# A Helical Minibinder Against a Pantoea XRE-Family Protein

The starting design is a 64-residue minibinder that lays two helices and their connecting loop against a putative plasmid maintenance system antidote protein of the XRE family, from Pantoea. All structures and binding outcomes described here are computed rather than measured.

Target sequence: MLSVTIMKNSGVFMDGRTSPGQFLAYLMAEQDISVELFCRLAGLDNAAVWSLLSDQLPVTQEVADRLGKVFHSPGFWLIRQAMWELKQPAADDLRD

Starting design: MSARERRIRRLRSAIRAYLYFVSEIARGRFGPGFTREDLAEQARIFLEDLLEIIEEILEEAASQ

Backbone model:
């Protein structure tokens, strides 16, 4: 069971400075959920889960829907992705 | 697109995601192991973060 208190005590996980992949890894470790099990629970293939964990696959609506089946809700994951992108100013400057 | 325009576009997207999340909470549309109270607390934290970012953007604009 994950709680707001645990996330607040970790500090680094609450304000969007942690990538969606890092947060997913944290939740899976806390619940002792392997990648293999997570694939079945979320309905994602193995390659997609590893890509999410390494921040190679952005959390789109489809991804958020699948993450939300296991943890919190789709909207939770959408807002985490959006907050993380909003706080990443260096990438904006370099790519355009 | 300027860096400011890009940041405002991202802010707009984040606010839309926030509203979607709050709508889920209001409709009870979330996983069976999670409570409305837990998710509402998460929403409050996200909103405070968004407000801080909005204040930063407004401060920067006022300085220019």
């Amino acid at each position: 069971m994950l709680s707001v208190t645990i996330m607040k005590n970790s500090g680094v996980f609450m304000d969007g400075r942690t990538s969606p992949g890092q947060f997913l890894a944290y939740l899976m470790a806390e619940q002792d959920i392997s990648v293999e099990l997570f694939c079945r629970l979320a309905g994602l293939d193995n390659a997609a889960v590893w890509s999410l964990l390494s921040d190679q696959l952005p959390v789109t609506q489809e991804v958020a829907d699948r993450l939300g089946k296991v943890f919190h809700s789709p909207g939770f994951w959408l807002i985490r992705q959006a907050m993380w992108e909003l706080k990443q100013p260096a990438a904006d400057d370099l790519r355009d | 697109m300027s860096a400011r325009e890009r940041r405002i576009r991202r802010l707009r997207s984040a606010i839309r995601a926030y509203l979607y999340f709050v709508s889920e909470i209001a409709r009870g549309r979330f996983g069976p192991g999670f409570t409305r109270e837990d998710l509402a607390e998460q929403a409050r934290i996200f909103l405070e973060d968004l407000l801080e970012i909005i204040e930063e953007i407004l401060e920067e604009a006022a300085s220019q």

On binder helix 1, A17, Y20 and F21 cover the target helix around G75 and I79, E24 hydrogen-bonds to target S73, and R6 and R10 pair with target D92. The binder loop meets target H72, while helix 2 runs past target F76, M83 and K87.

Each round alters the parent, meaning the best design so far. Residues belong to the binder unless identified as the target's.

## The two helical faces

Round 1 combines R10K, F46Y and D49E, and the predicted complex seems far more loosely bound. In the parent, R10 and D49 form salt bridges with target D92 and K87, and F46 lies among target F76, I79, R80 and M83. The variant cannot be placed reliably. A buried hydroxyl or a longer acid may fit poorly, but neither is tested alone.

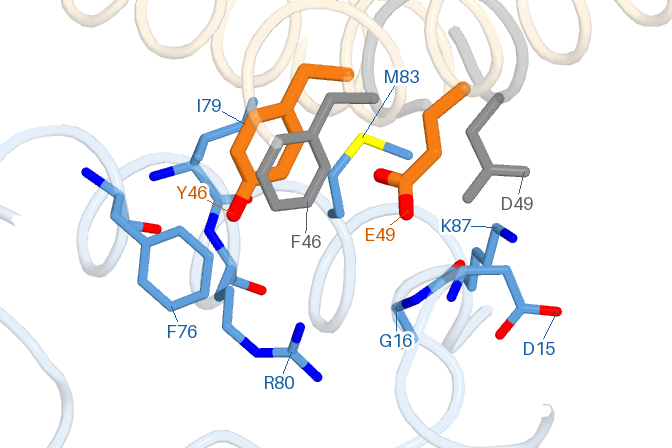
F46Y and D49E are laid onto the parent's pose near target D15, F76, R80, M83 and K87, with old side chains gray, new ones orange and target residues blue. Each close-up shows one of several predicted models, with close polar atoms joined by dashes; the description keeps to bonds found in a majority of the models.

Once R10K, Q42E and F46K are introduced in round 2, the binder is predicted to bind about as before. K10 retains only target L86, and K46 trades broad aromatic packing for contact with target I79 and a like charge near target R80. E42, however, forms a salt bridge with that arginine, which may offset the losses. The parent is kept.

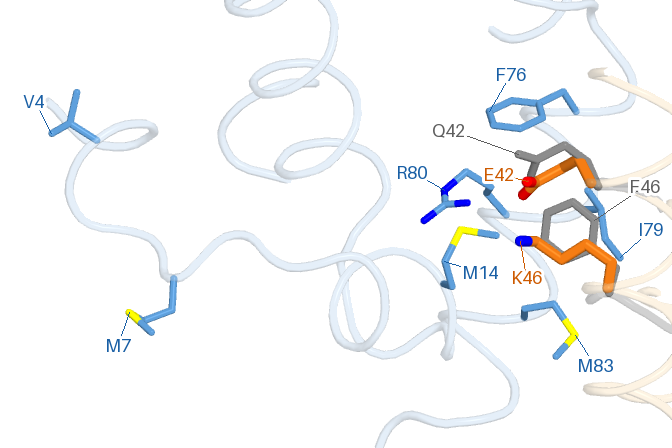
F46K and Q42E are shown with target M14, F76, I79, R80 and M83.

Round 3 puts F21A on the binder: computed binding is far down against the parent. The F21 ring rests on target G75, F76 and I79, whereas the alanine variant finds no dependable pose. Glycine leaves an open patch on a helix surface, and a methyl group is probably too small to cover it.

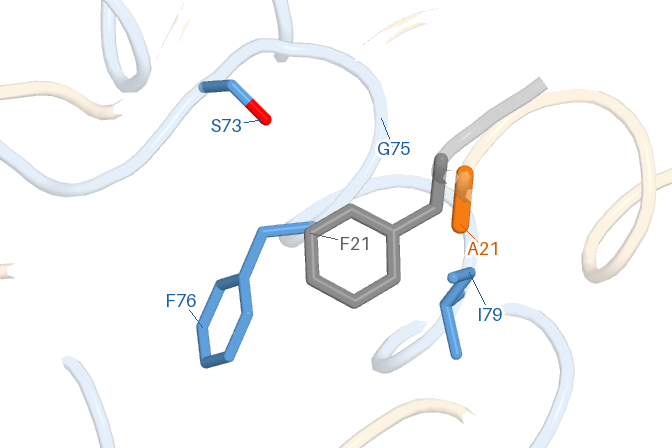
F21A is shown with target S73, G75, F76 and I79.

A3I, placed in the parent in round 4, leaves predicted binding about where it was. A3 has no lasting contact, and isoleucine only grazes target D92 and D93, acids that offer a hydrophobic group little. The starting design remains the parent.

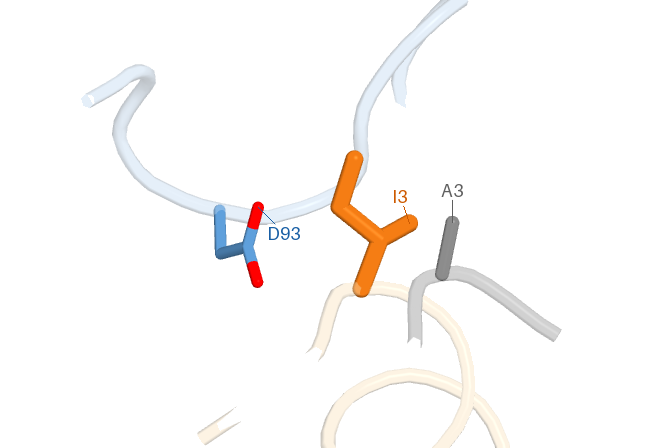
A3I is shown with target D93.

## The loop and its flanking helices

Round 5 joins F34L, E41K and Q42W, and the variant is predicted to associate more readily than the parent. Where Q42 meets only target F76, tryptophan also reaches target M14 and F23. L34 keeps target H72 but exchanges target F71 for M7. Position 41 makes no steady contact either way, and R10 loses its salt bridge. Extra hydrophobic burial is a plausible benefit, although no single replacement can be credited. All three carry forward.

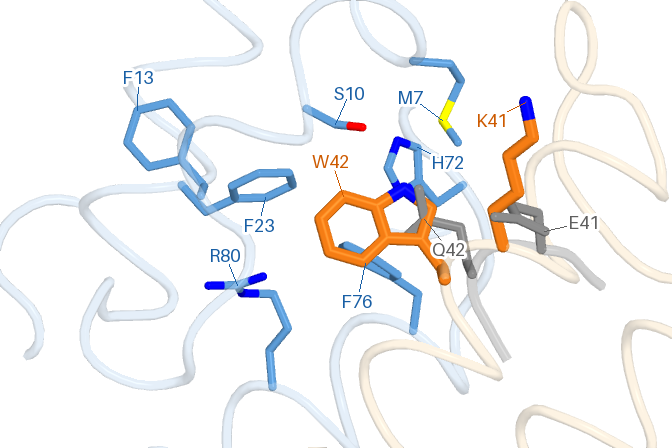
Q42W and E41K are shown with target M7, F13, F23, H72 and F76.

With R10Y, A14T and F21L in round 6, the modelled association seems to deteriorate sharply. Y10 stays against target L86 but lacks the hydrogen bond to the target E85 backbone. T14 adds target M83 and L86 to alanine's contact with target A82, and L21 still meets target G75 and F76. Loss of the ring would agree with round 3, but crowding by threonine is also possible.

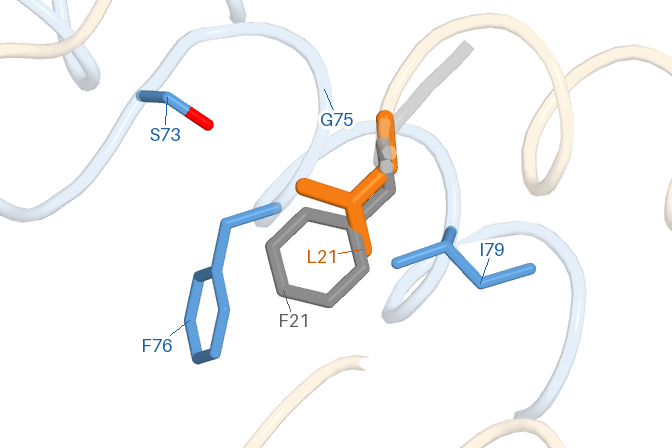
F21L is shown with target S73, G75, F76 and I79.

Once G31S is made in round 7, the binder is expected to hold the target more tightly. G31 already shares a backbone-to-backbone hydrogen bond with target H72. Serine preserves it, adds another bond to that backbone and packs against the histidine, probably steadying the loop. Helix 2 also gains contacts, including a salt bridge from E52 to target R17. This variant becomes the parent.

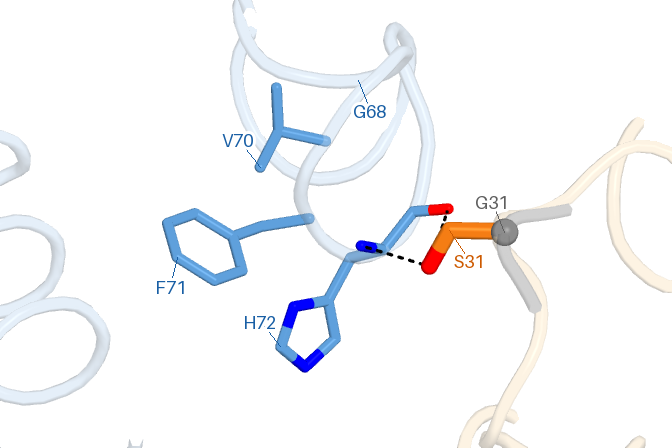
G31S is shown with target G68, V70, F71 and H72.

Round 8 brings Y18P, and predicted binding falls far below the parent's. Y18 only brushes target I79, yet the proline variant has no reliable bound arrangement. Proline lacks the amide hydrogen that a helix needs, so it likely distorts the segment carrying A17, Y20 and F21.

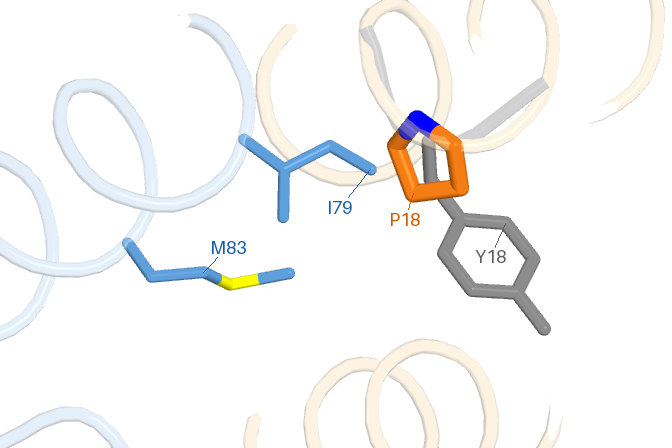
Y18P is shown with target I79 and M83.

In round 9, W42Q leaves computed binding roughly unchanged. Tryptophan in this parent touches target F13, M14, D15, F23 and F76, while glutamine merely skims target M7, H72 and F76. Helix 2 also loses links to target G16 and R17, though F46 gains target M83. The contacts do not explain the even result, which cautions against crediting tryptophan for round 5. The parent keeps W42.

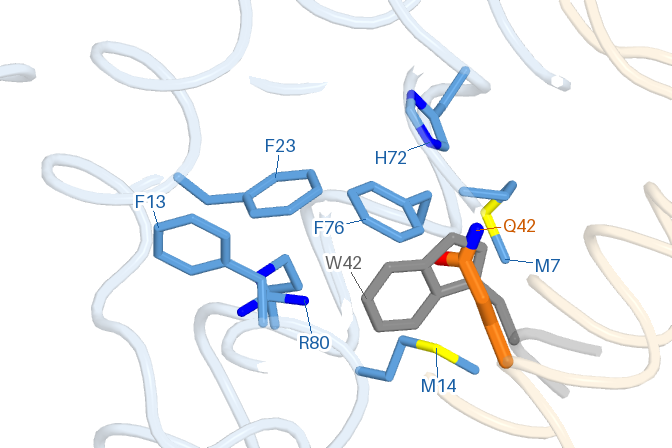
W42Q is shown with target M7, F13, M14, F23, H72 and F76.

The L34F variant of round 10 is predicted to associate more readily than the parent. Leucine here touches only target H72, and the restored phenylalanine adds target F71. S31 exchanges its extra bond to target H72 for bonds to the backbone of target K69 and V70. The ring may therefore seat the whole loop better. F34 carries forward alongside S31, K41 and W42.

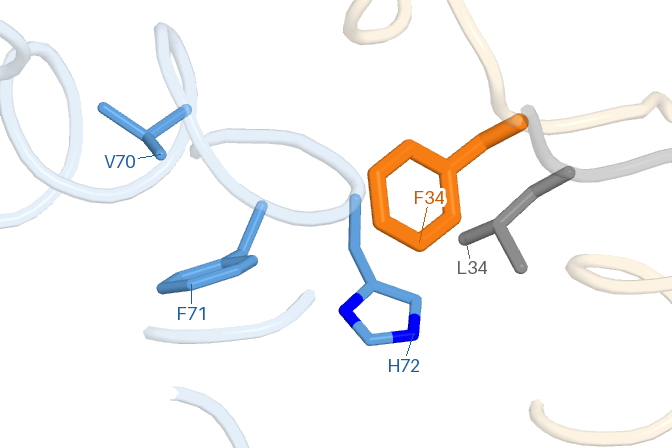
L34F is shown with target V70, F71 and H72.

## The interface rim and the middle of helix 2

With R10M in round 11, the modelled association seems to hold. Methionine gives up arginine's hydrogen bond to the target E85 backbone but lies against target E85 and L86. Nonpolar contact apparently serves about as well at this edge. R10 stays in the parent.

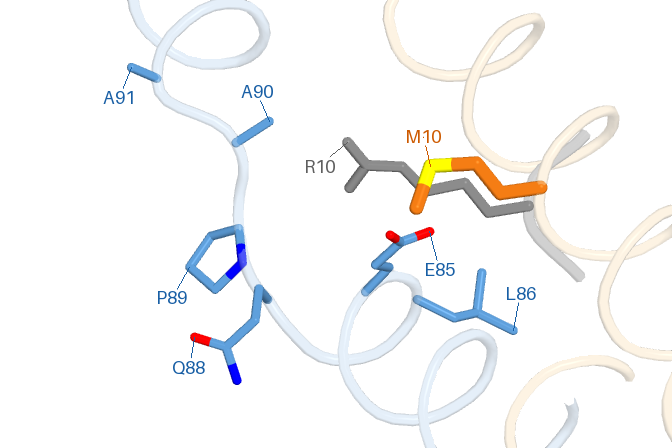
R10M is shown with target E85, L86, Q88 and P89.

Round 12 makes R29K, and the computed complex seems just as tightly bound. Both side chains are positive and make only glancing contact with target S73, so the interface changes little. The replacement is not kept.

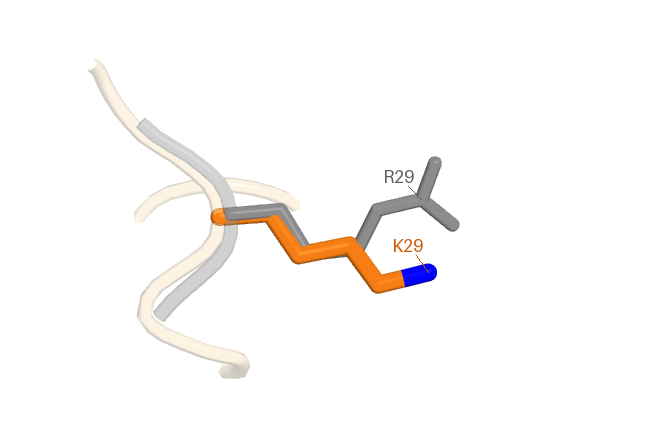
R29K is shown with no target residue near enough to draw.

When W42E, F46Y and D49E enter together in round 13, the binder is predicted to bind far more loosely. The parent's residues form a strip across target M14, G16, R17, F23, F76, I79, R80 and M83, and no trustworthy pose emerges for the variant. Round 1 shares F46Y and D49E, which casts suspicion on one or both without separating them.

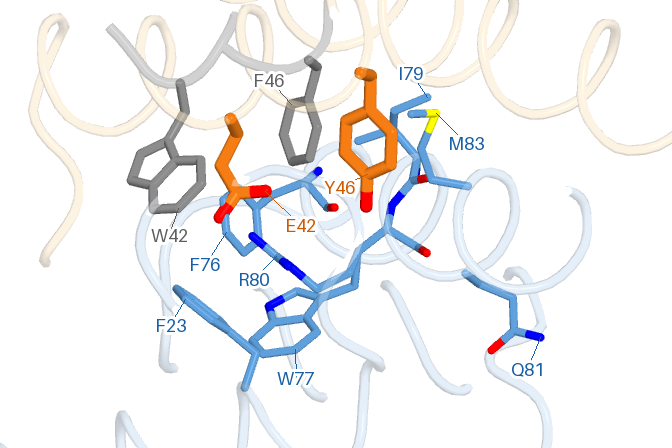
W42E and F46Y are laid onto the parent's pose near target F23, F76, I79, R80 and M83.

Round 14 puts R10I on the binder: predicted binding is flat against the parent. Like methionine, isoleucine loses the backbone hydrogen bond and rests on target E85 and L86. This strengthens the inference that the position needs no charge. The parent stands.

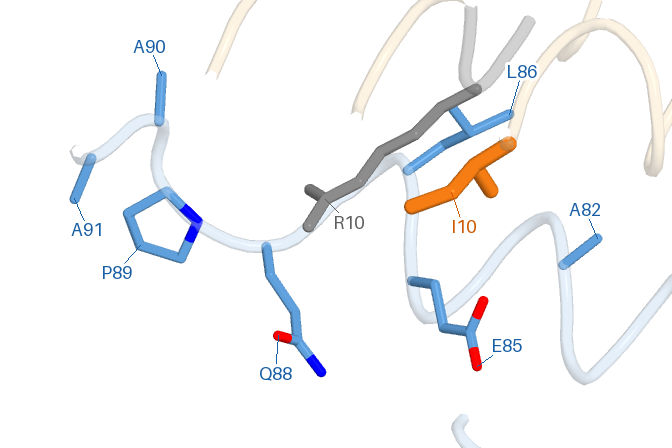
R10I is shown with target A82, E85, L86 and Q88.

R29I, placed in the parent in round 15, leaves expected binding where it was. Isoleucine, like arginine, scarcely reaches target S73. Elsewhere F21 gains target I79 and D49 pairs with target R17, without evident net benefit. R29 is retained.

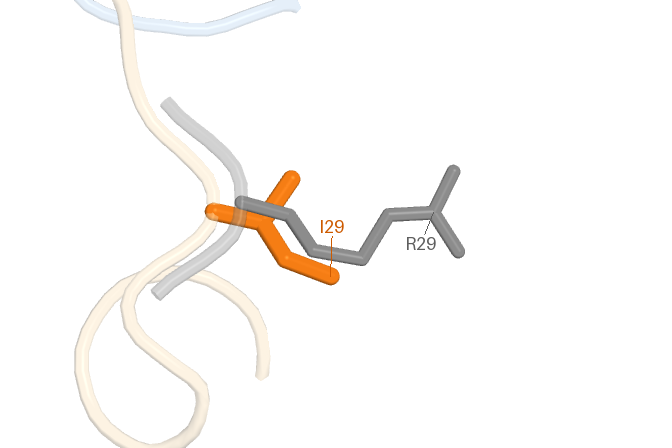
R29I is shown with no target residue within drawing distance.

The W42S variant of round 16 is modelled to associate about as readily as the parent. Serine keeps target F76 but loses target M14 and F23, and F46 moves off target G16. As in round 9, the wider reach of tryptophan appears dispensable, although W42 stays.

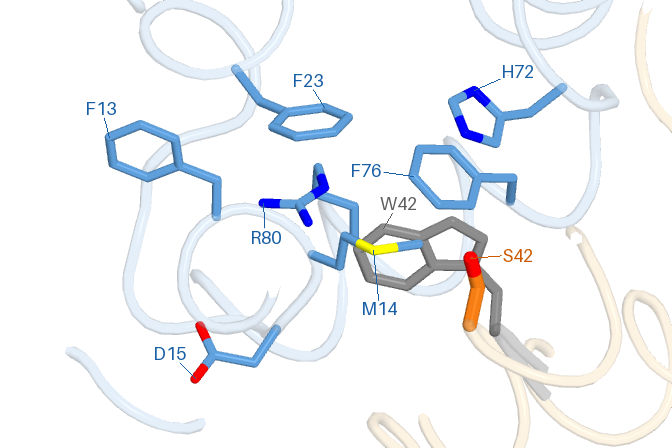
W42S is shown with target F13, M14, F23 and F76.

## The loop and the far end of helix 2

With F30L, L39Y and I53R in round 17, the predicted association deteriorates greatly. Position 30 loses its faint contacts, and Y39 only grazes target H72, against which leucine packs. S31 loses its hydrogen bonds to the target backbone. R53 keeps target L86 but leaves target R17 and M83 and brings positive charge near target K87. Loop displacement and repulsion could both contribute, and a new salt bridge from D38 to target K8 evidently does not compensate.

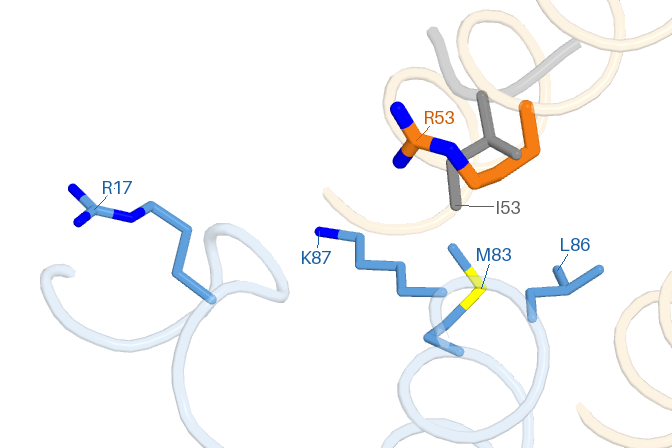
I53R is shown with target R17, M83, L86 and K87.

With L50Y in round 18, the modelled complex seems more loosely bound. Either side chain touches target M83, but with tyrosine, I45 and F46 lose their contacts with target D15 and G16, respectively. The larger ring may nudge helix 2 away from that target loop. The parent keeps L50.

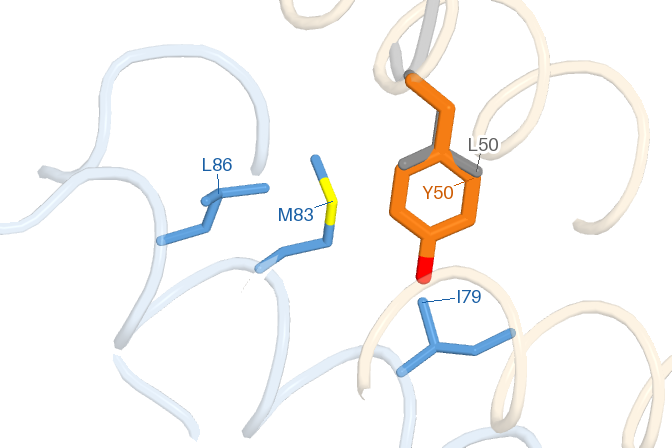
L50Y is shown with target I79, M83 and L86.

## The whole interface

The best design overall comes from round 10 and differs from the start by G31S, E41K and Q42W. Its predicted binding is far better than the starting design's, and its interface is modelled with confidence.

Final design: MSARERRIRRLRSAIRAYLYFVSEIARGRFSPGFTREDLAKWARIFLEDLLEIIEEILEEAASQ

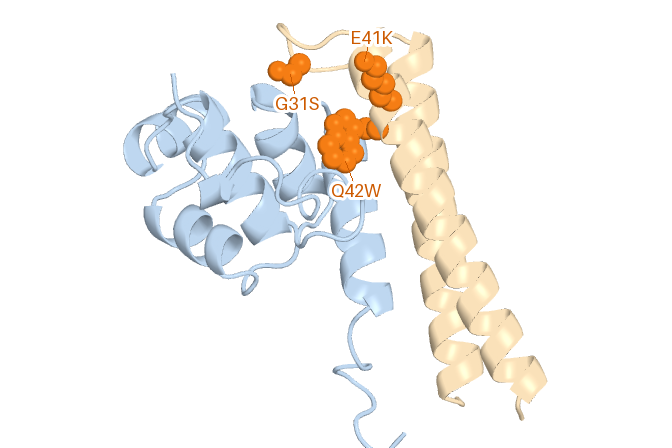
The final complex is shown with the target pale blue, the binder pale orange and the side chains that differ from the start as orange spheres.

On helix 1, the predictions favor an unbroken helix that presents the F21 ring to target G75 and F76. A17, Y20 and E24 complete that face, though none is varied. In the loop, they favor a small hydrogen-bonding serine at 31 and an aromatic phenylalanine at 34, addressing target K69 through H72. Each loop preference is supported by a single replacement.

On helix 2, the predictions favor leucine over tyrosine at 50, beside target M83. Keeping F46, D49 and the aliphatic I53 is prudent, although that evidence comes from combined replacements, and K46 is tolerated in one of them. Positions 3, 10, 29 and 42 accept varied side chains with little computed effect.

The changes to avoid, on these predictions, are a small residue at 21, proline within helix 1, added bulk at 50, F46Y together with D49E, and combinations that detach the loop while placing positive charge beside target K87.